# Shaping a nanobody against an acylphosphatase

A histidine sits on a helix beside an exposed β-strand in the acylphosphatase of *Thermococcus kodakarensis*, marking the site this nanobody covers. All structures and outcomes here are computed predictions, untested by experiment.

Target: MKRVRAHLRIYGRVQGVGFRWSMSREARKLGVHGWVRNLPDGTVEAVIEGDPERVEALIGWAHQGPPLARVTRVEVKWEEPEGLEGFKVVG

Starting nanobody: QLQLVESGGGLVQAGGSMRLSCAASGSISSTLMGWHRQAPGKQRELVAAINRVYNYIDDSVKGRFTISRDNTKNTVYLQMNSLKVEDTAVYYCARLKIENGIAPFYWGQGTQVTVSS

Backbone model:
Amino acid sequence: MKRVRAHLRIYGRVQGVGFRWSMSREARKLGVHGWVRNLPDGTVEAVIEGDPERVEALIGWAHQGPPLARVTRVEVKWEEPEGLEGFKVVG
Amino acid sequence: QLQLVESGGGLVQAGGSMRLSCAASGSISSTLMGWHRQAPGKQRELVAAINRVYNYIDDSVKGRFTISRDNTKNTVYLQMNSLKVEDTAVYYCARLKIENGIAPFYWGQGTQVTVSS
């Protein structure tokens, strides 16, 4: 299967609301690999990799996030896949 | 450029049903399509999304709304049942762009849904 990779930056009230945990759960349900972390400026950064439609689904979910999140902006940069396996919360 | 045209909005009594349609100018079979809504004074929120492997309905409308698509007509539908006054909003069809960008959706013009008590 063809893989794609998206590098995400997620803005808004997205830290302290269960975003990373919820994204990890959604990624595993979708079979999407990668990682997610909080950044010091209050944003969430993620790299997600896998089947194009599954990666696109997770990007769509990221525009809403968990119930307590208030996502104001999602930036997407498409990159060459690196063959990541599993999904990790890395900070 | 993909163009998205919504239709089917209007006035409906609470408890009623309505189906929104979104006609795309090109194929939708391999991409994420969705419906967002924006109520007065509120931020635009994702309501439903669909592609080949994913069918999402937001918890606020689960059990009442259904998303579907017809790839031969390049059309996405939002079936809304048991409508409530709080469902009043402009509903926007959206397609995820596969390009670099901020909030990378193509958006339709929106269609007004008004639920009267």

Numbering is sequential along each chain, rather than by antibody convention. Initially, the nanobody's CDR1 and CDR2 loops meet the target helix around E53, E56 and A57, while CDR3 pairs with the target strand at V74 and V76 and reaches the histidine, H63. Every change is made to the nanobody, beginning with this sequence as the current lead.

## S30→K + L96→I

S30 in CDR1 grazes target E53 and E56; L96 in CDR3 rests against E56 and I59. What do lysine and isoleucine do here?

Result: The design scores below the current lead. I96 only brushes target G60 and H63, and K30 stays peripheral. Lost packing may be responsible.

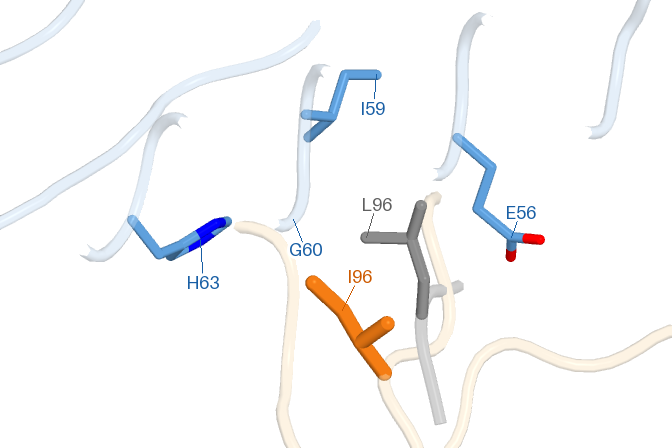
L96→I near target E56, I59, G60 and H63, with the old side chain gray, the new orange and the target blue. Dashes in these pictures mark polar contacts in a single prediction; the text follows the consensus of the predictions, so the two can differ.

## I102→Y

I102 in CDR3 leans on target R73. How does tyrosine compare?

Result: It is strongly disfavored by the calculation, which finds no reliable binding arrangement. The ring may be awkward in this version of the interface.

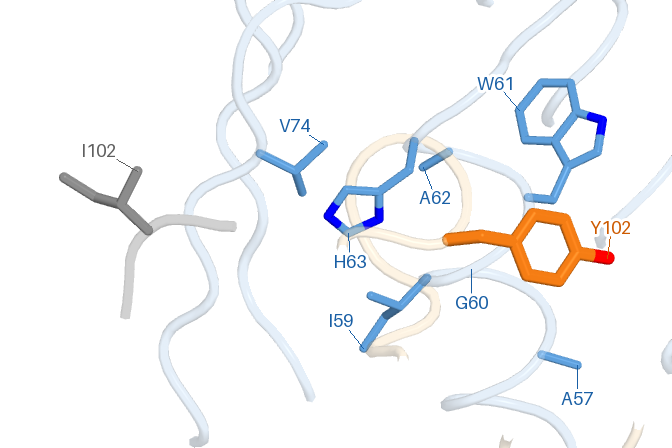
I102→Y overlaid on the earlier pose, near target H63 and V74.

## G101→L

G101 in CDR3 forms a backbone hydrogen bond with target V76. What if it becomes leucine?

Result: The change is predicted to be very harmful, leaving the nanobody's placement uncertain. A bulky hydrophobic group may disturb the strand pairing.

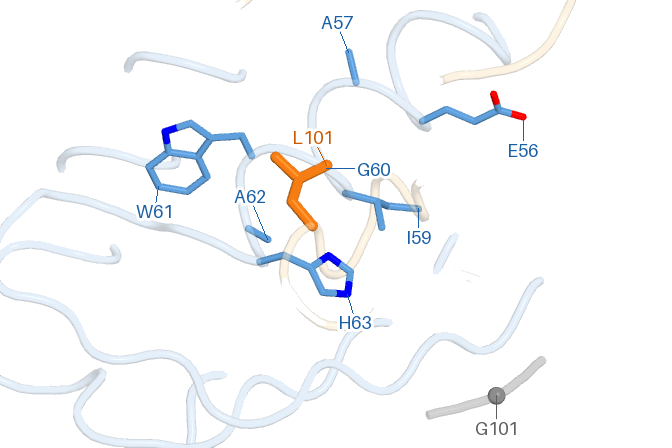
G101→L overlaid on the earlier pose, with target I59, G60 and H63.

## L96→M

L96 contacts target E56 and I59. How does flexible methionine fare?

Result: This design is expected to be a weaker binder. M96 keeps both contacts and adds target G60, so its packing does not explain the decline.

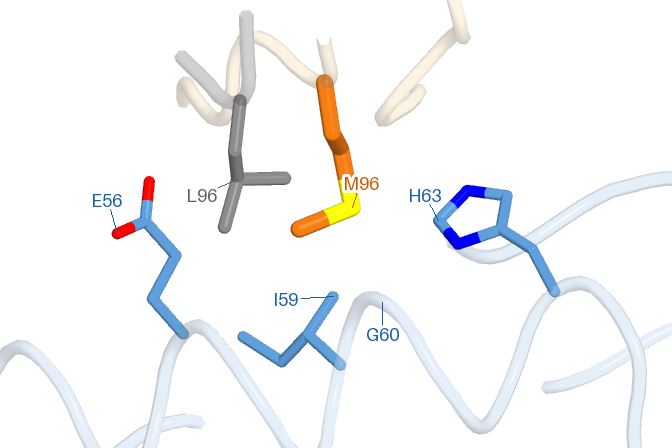
L96→M beside target E56, I59, G60 and H63.

## N51→K + E99→F

N51 in CDR2 hydrogen-bonds to the backbone of target E53; E99 in CDR3 skims V76 and W78. What follows from replacing both?

Result: The pair scores far below the current lead, with no dependable pose. Lysine may be too long to reproduce asparagine's bond, though neither change is tested alone.

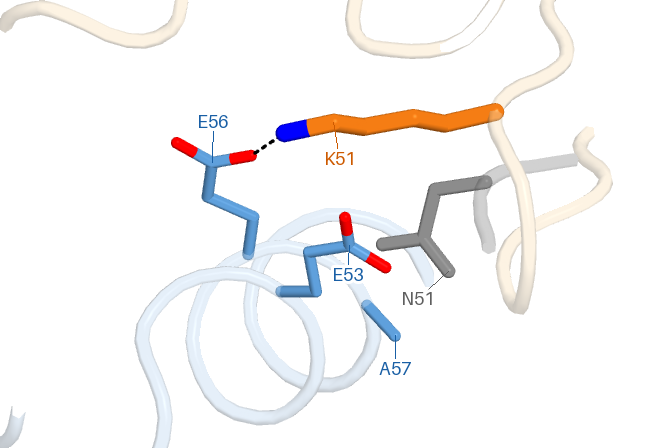
N51→K near target E53, E56 and A57.

## N100→D + I102→Y + A103→S

In CDR3, N100 and A103 hydrogen-bond to the target backbone at W78 and V74 respectively, and I102 meets R73. How does this trio fare?

Result: It is predicted to be highly deleterious. No trustworthy complex emerges; I102→Y, already damaging alone, could suffice to explain that.

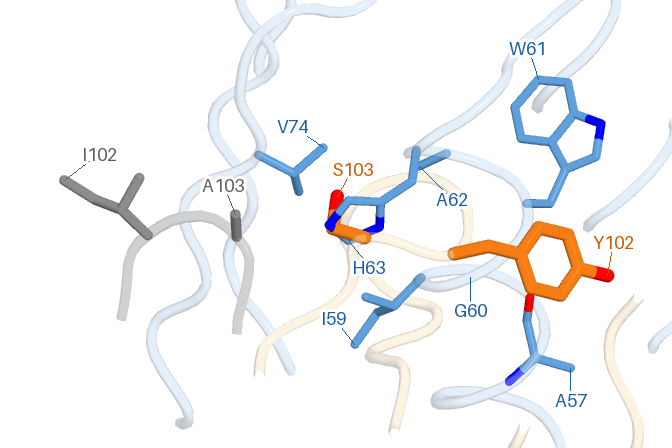
I102→Y + A103→S overlaid on the earlier pose, near target H63 and V74.

## V53→T + I98→Y + E99→T

V53 in CDR2 lies against target E53 and R54, I98 in CDR3 meets E56, and E99 skims the strand. What do two threonines and a tyrosine bring?

Result: The calculation strongly disfavors them and cannot place the nanobody reliably, leaving the cause unresolved.

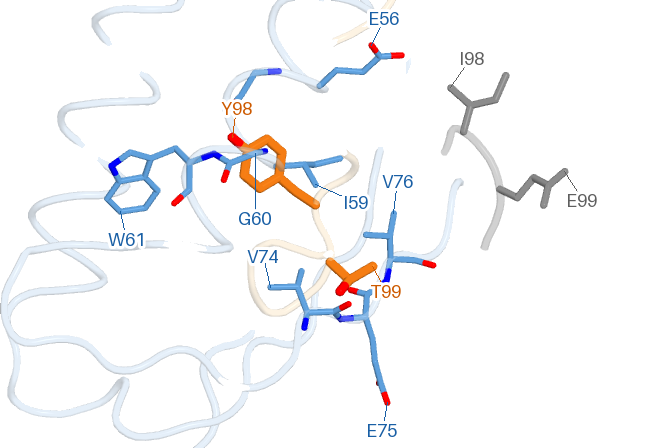
I98→Y + E99→T overlaid on the earlier pose, near target E56, I59 and V76.

## V53→Q + Y54→M + E99→R

V53 contacts target E53 and R54, its neighbor Y54 covers L30 and A57, and E99 grazes V76 and W78. What happens with three flexible replacements?

Result: The design scores far below the current lead and has no settled pose. Disrupted CDR2 packing is one possible reason.

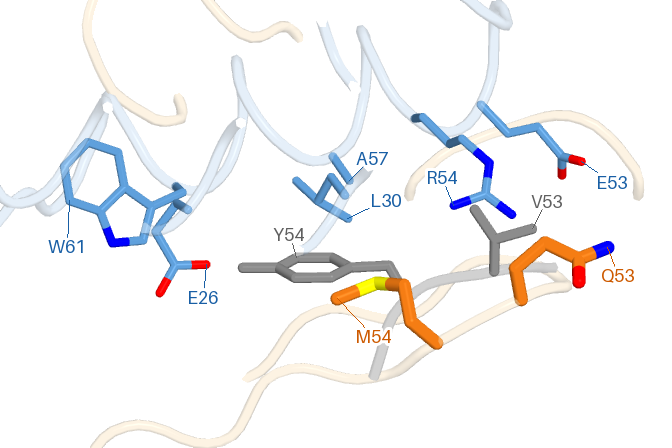
V53→Q + Y54→M overlaid on the earlier pose, near target L30, E53, R54 and A57.

## T31→S + G101→N

T31 in CDR1 brushes target E56, and G101 pairs with V76. Do serine and asparagine matter?

Result: They are predicted to be neutral, and the current lead stays. N101 preserves the backbone bond, suggesting that glycine is not essential.

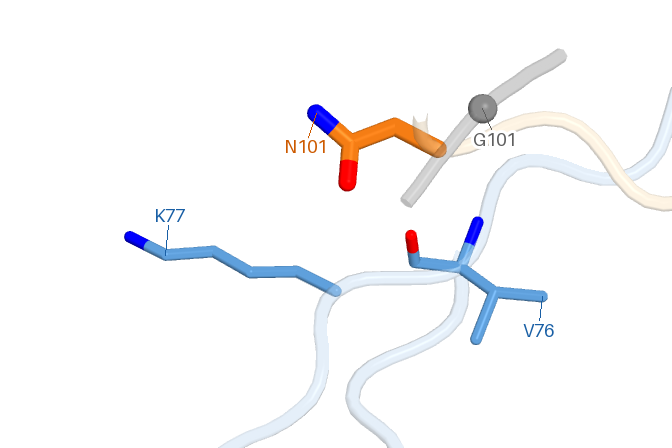
G101→N beside target V76 and K77.

## F105→W

F105 in CDR3 rests on target H63. What does a larger ring do?

Result: Tryptophan is favored by the calculation and enters the current lead. W105 covers target G60 as well as H63, and nanobody L96 also reaches G60. Lacking a side chain, that glycine probably leaves room for a broad ring.

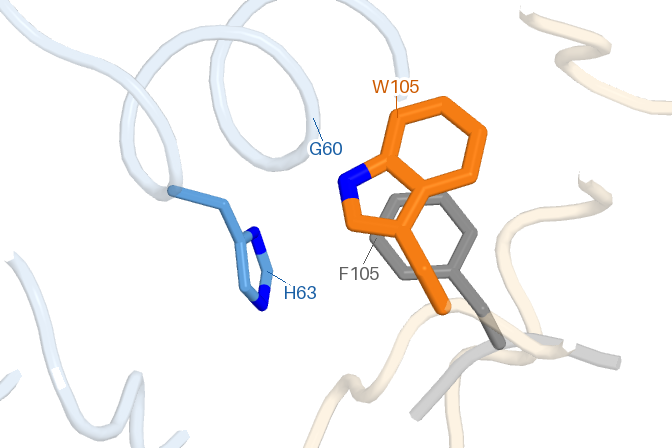
F105→W at target G60 and H63, with the old nanobody overlaid on the new pose.

## N55→K + Y56→N + I102→Y

In CDR2, N55 has no lasting contact and Y56 lies against target W61; I102 now grazes V74 and V76. How does changing all three turn out?

Result: A much weaker binder is expected, with no credible pose. Losing aromatic packing or introducing Y102 could contribute.

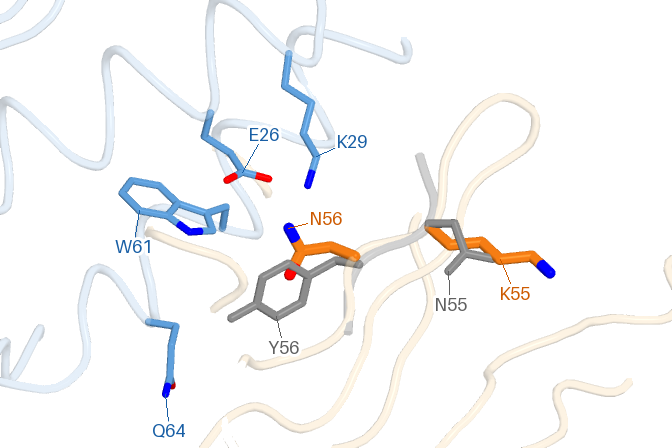
N55→K + Y56→N overlaid on the earlier pose, near target E26, K29, W61 and Q64.

## Y54→L + A103→S + P104→E

Y54 now hydrogen-bonds to target E26 and covers L30 and A57. The A103 backbone bonds to target H63 and V74, while P104 brushes H63. What is the net effect?

Result: The changes are predicted to be beneficial, and all carry forward. S103 keeps the backbone bonds, adds a hydrogen bond to target H63 and presses against V74. This may outweigh L54 retaining only target A57; E104 remains marginal.

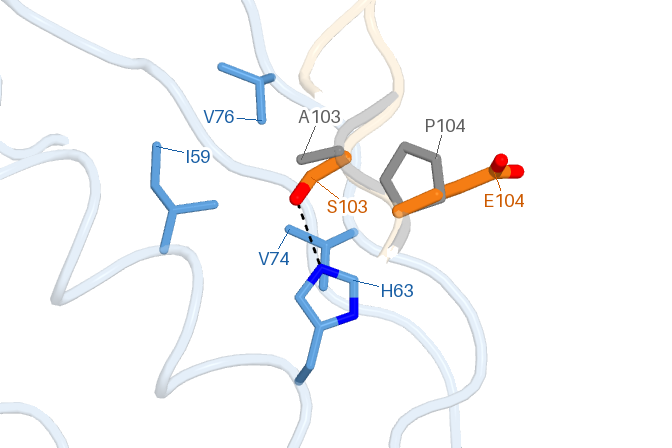
A103→S + P104→E near target I59, H63, V74 and V76.

## S30→P + I98→E + E104→I

S30 and E104 lightly touch target E56 and H63 respectively; I98 now nestles among I59, V76 and W78. Where does this combination land?

Result: It scores level with the current lead and is not kept. E98 hydrogen-bonds to target W78, which, with contacts gained elsewhere, may offset the lost hydrophobic packing.

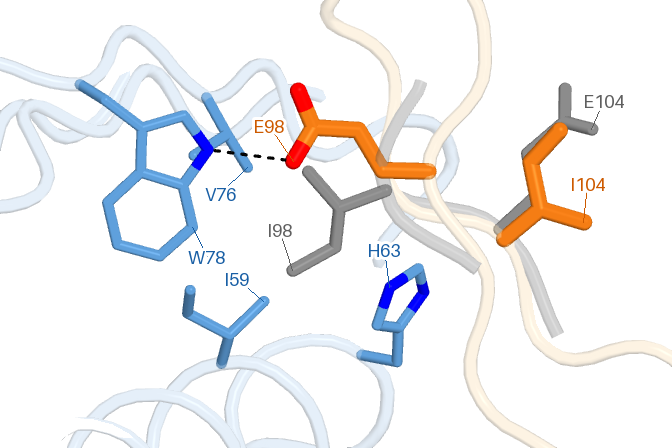
I98→E + E104→I near target I59, H63, V76 and W78.

## I98→W + I102→D

I98 occupies that same hydrophobic patch, while I102 skims target R73 through V76. What do tryptophan and aspartate do?

Result: They are predicted to be very harmful, although W98 retains the patch and D102 forms a salt bridge with target R73. Repulsion may contribute: D102 lies near target E75, and nanobody K62 approaches target K29.

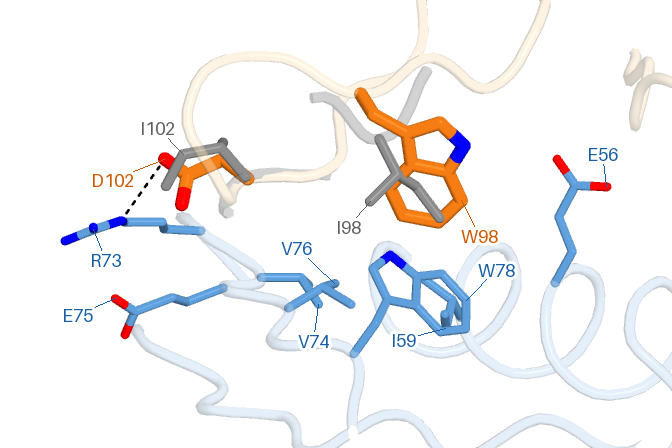
I98→W + I102→D near target I59, R73, E75 and W78.

## T31→Y + Y56→T

T31 grazes target E56, and Y56 now only brushes W61. What if they trade side chains?

Result: The design scores far above the current lead and replaces it. Y31 still grazes target E56, T56 skims L30, and nanobody N51 gains a hydrogen bond to E56. The benefit may be indirect, as these contacts hardly explain its size.

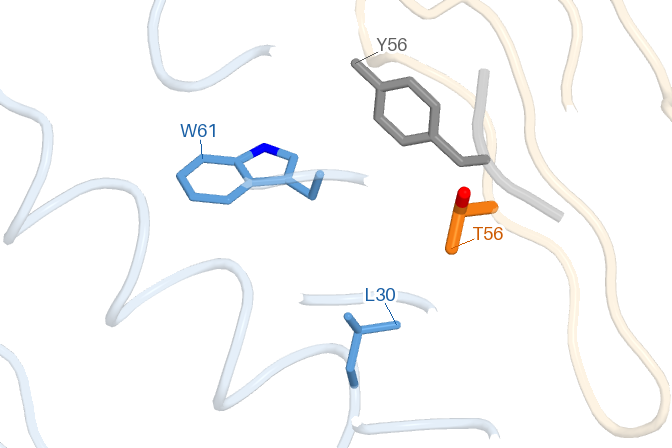
Y56→T near target L30 and W61.

## L54→Y + T56→Y + I102→Y

L54 now rests on target R54, T56 brushes L30, and I102 skims R73 through E75. How do three tyrosines fare?

Result: They are disfavored by the calculation, though all make contacts: Y54 with target E26, L30 and A57, Y56 with W61, and Y102 with R73 and E75. Nanobody L32 and N51 lose their hydrogen bonds to target E56, suggesting that the rings shift the fit on the helix.

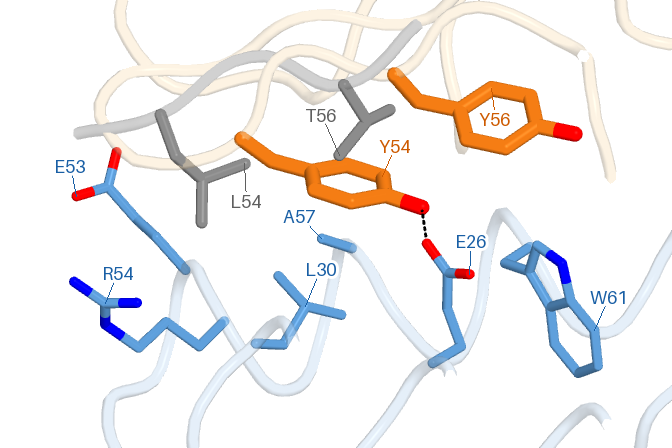
L54→Y + T56→Y near target E26, L30, R54, A57 and W61.

## Y31→F + R52→N

Y31 lightly touches target E56, and R52 in CDR2 forms a salt bridge with E53. What happens without the hydroxyl and the charge?

Result: The pair is predicted to be harmless but is not adopted. N52 hydrogen-bonds to target E53, plausibly replacing the salt bridge, while F31 stays peripheral.

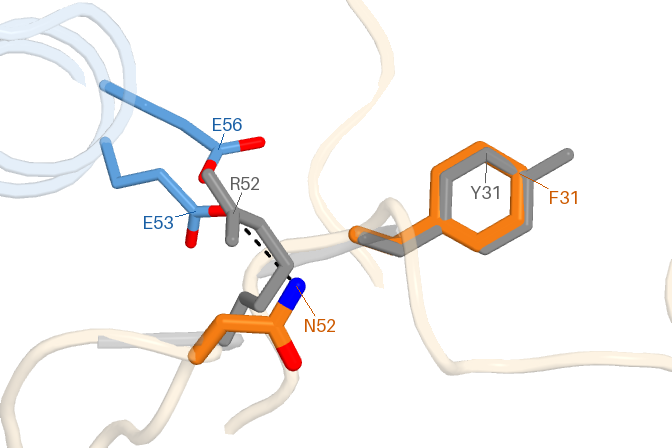
Y31→F + R52→N near target E53 and E56.

## What this target wants

The best design combines T31→Y + Y54→L + Y56→T + A103→S + P104→E + F105→W and is expected to be a much stronger binder than the start.

Final nanobody: QLQLVESGGGLVQAGGSMRLSCAASGSISSYLMGWHRQAPGKQRELVAAINRVLNTIDDSVKGRFTISRDNTKNTVYLQMNSLKVEDTAVYYCARLKIENGISEWYWGQGTQVTVSS

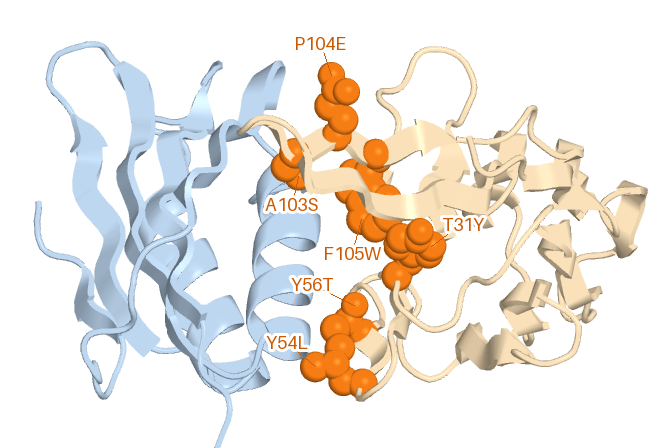
The final complex, with the target pale blue, the nanobody pale orange and changed side chains as orange spheres.

The predictions favor hydrophobic CDR3 packing: L96 on target I59 and G60, I98 among I59, V76 and W78, and W105 over G60 and H63. Of the retained changes, only F105→W is shown to help alone. Nanobody positions 101 and 103 pair with the target strand through their backbones, with glycine or asparagine fitting at 101 and serine at 103 also bonding to H63.

Target E53 and E56 appear to want hydrogen-bond donors, supplied by the nanobody's L32 backbone, N51, and arginine or asparagine at 52. An aromatic residue at 31 and smaller residues at 54 and 56 are favored in the combinations tried.

The calculations argue against isoleucine or methionine at nanobody position 96, leucine at 101, and the tested designs carrying tyrosine or aspartate at 102. Extra contacts alone do not ensure a better prediction.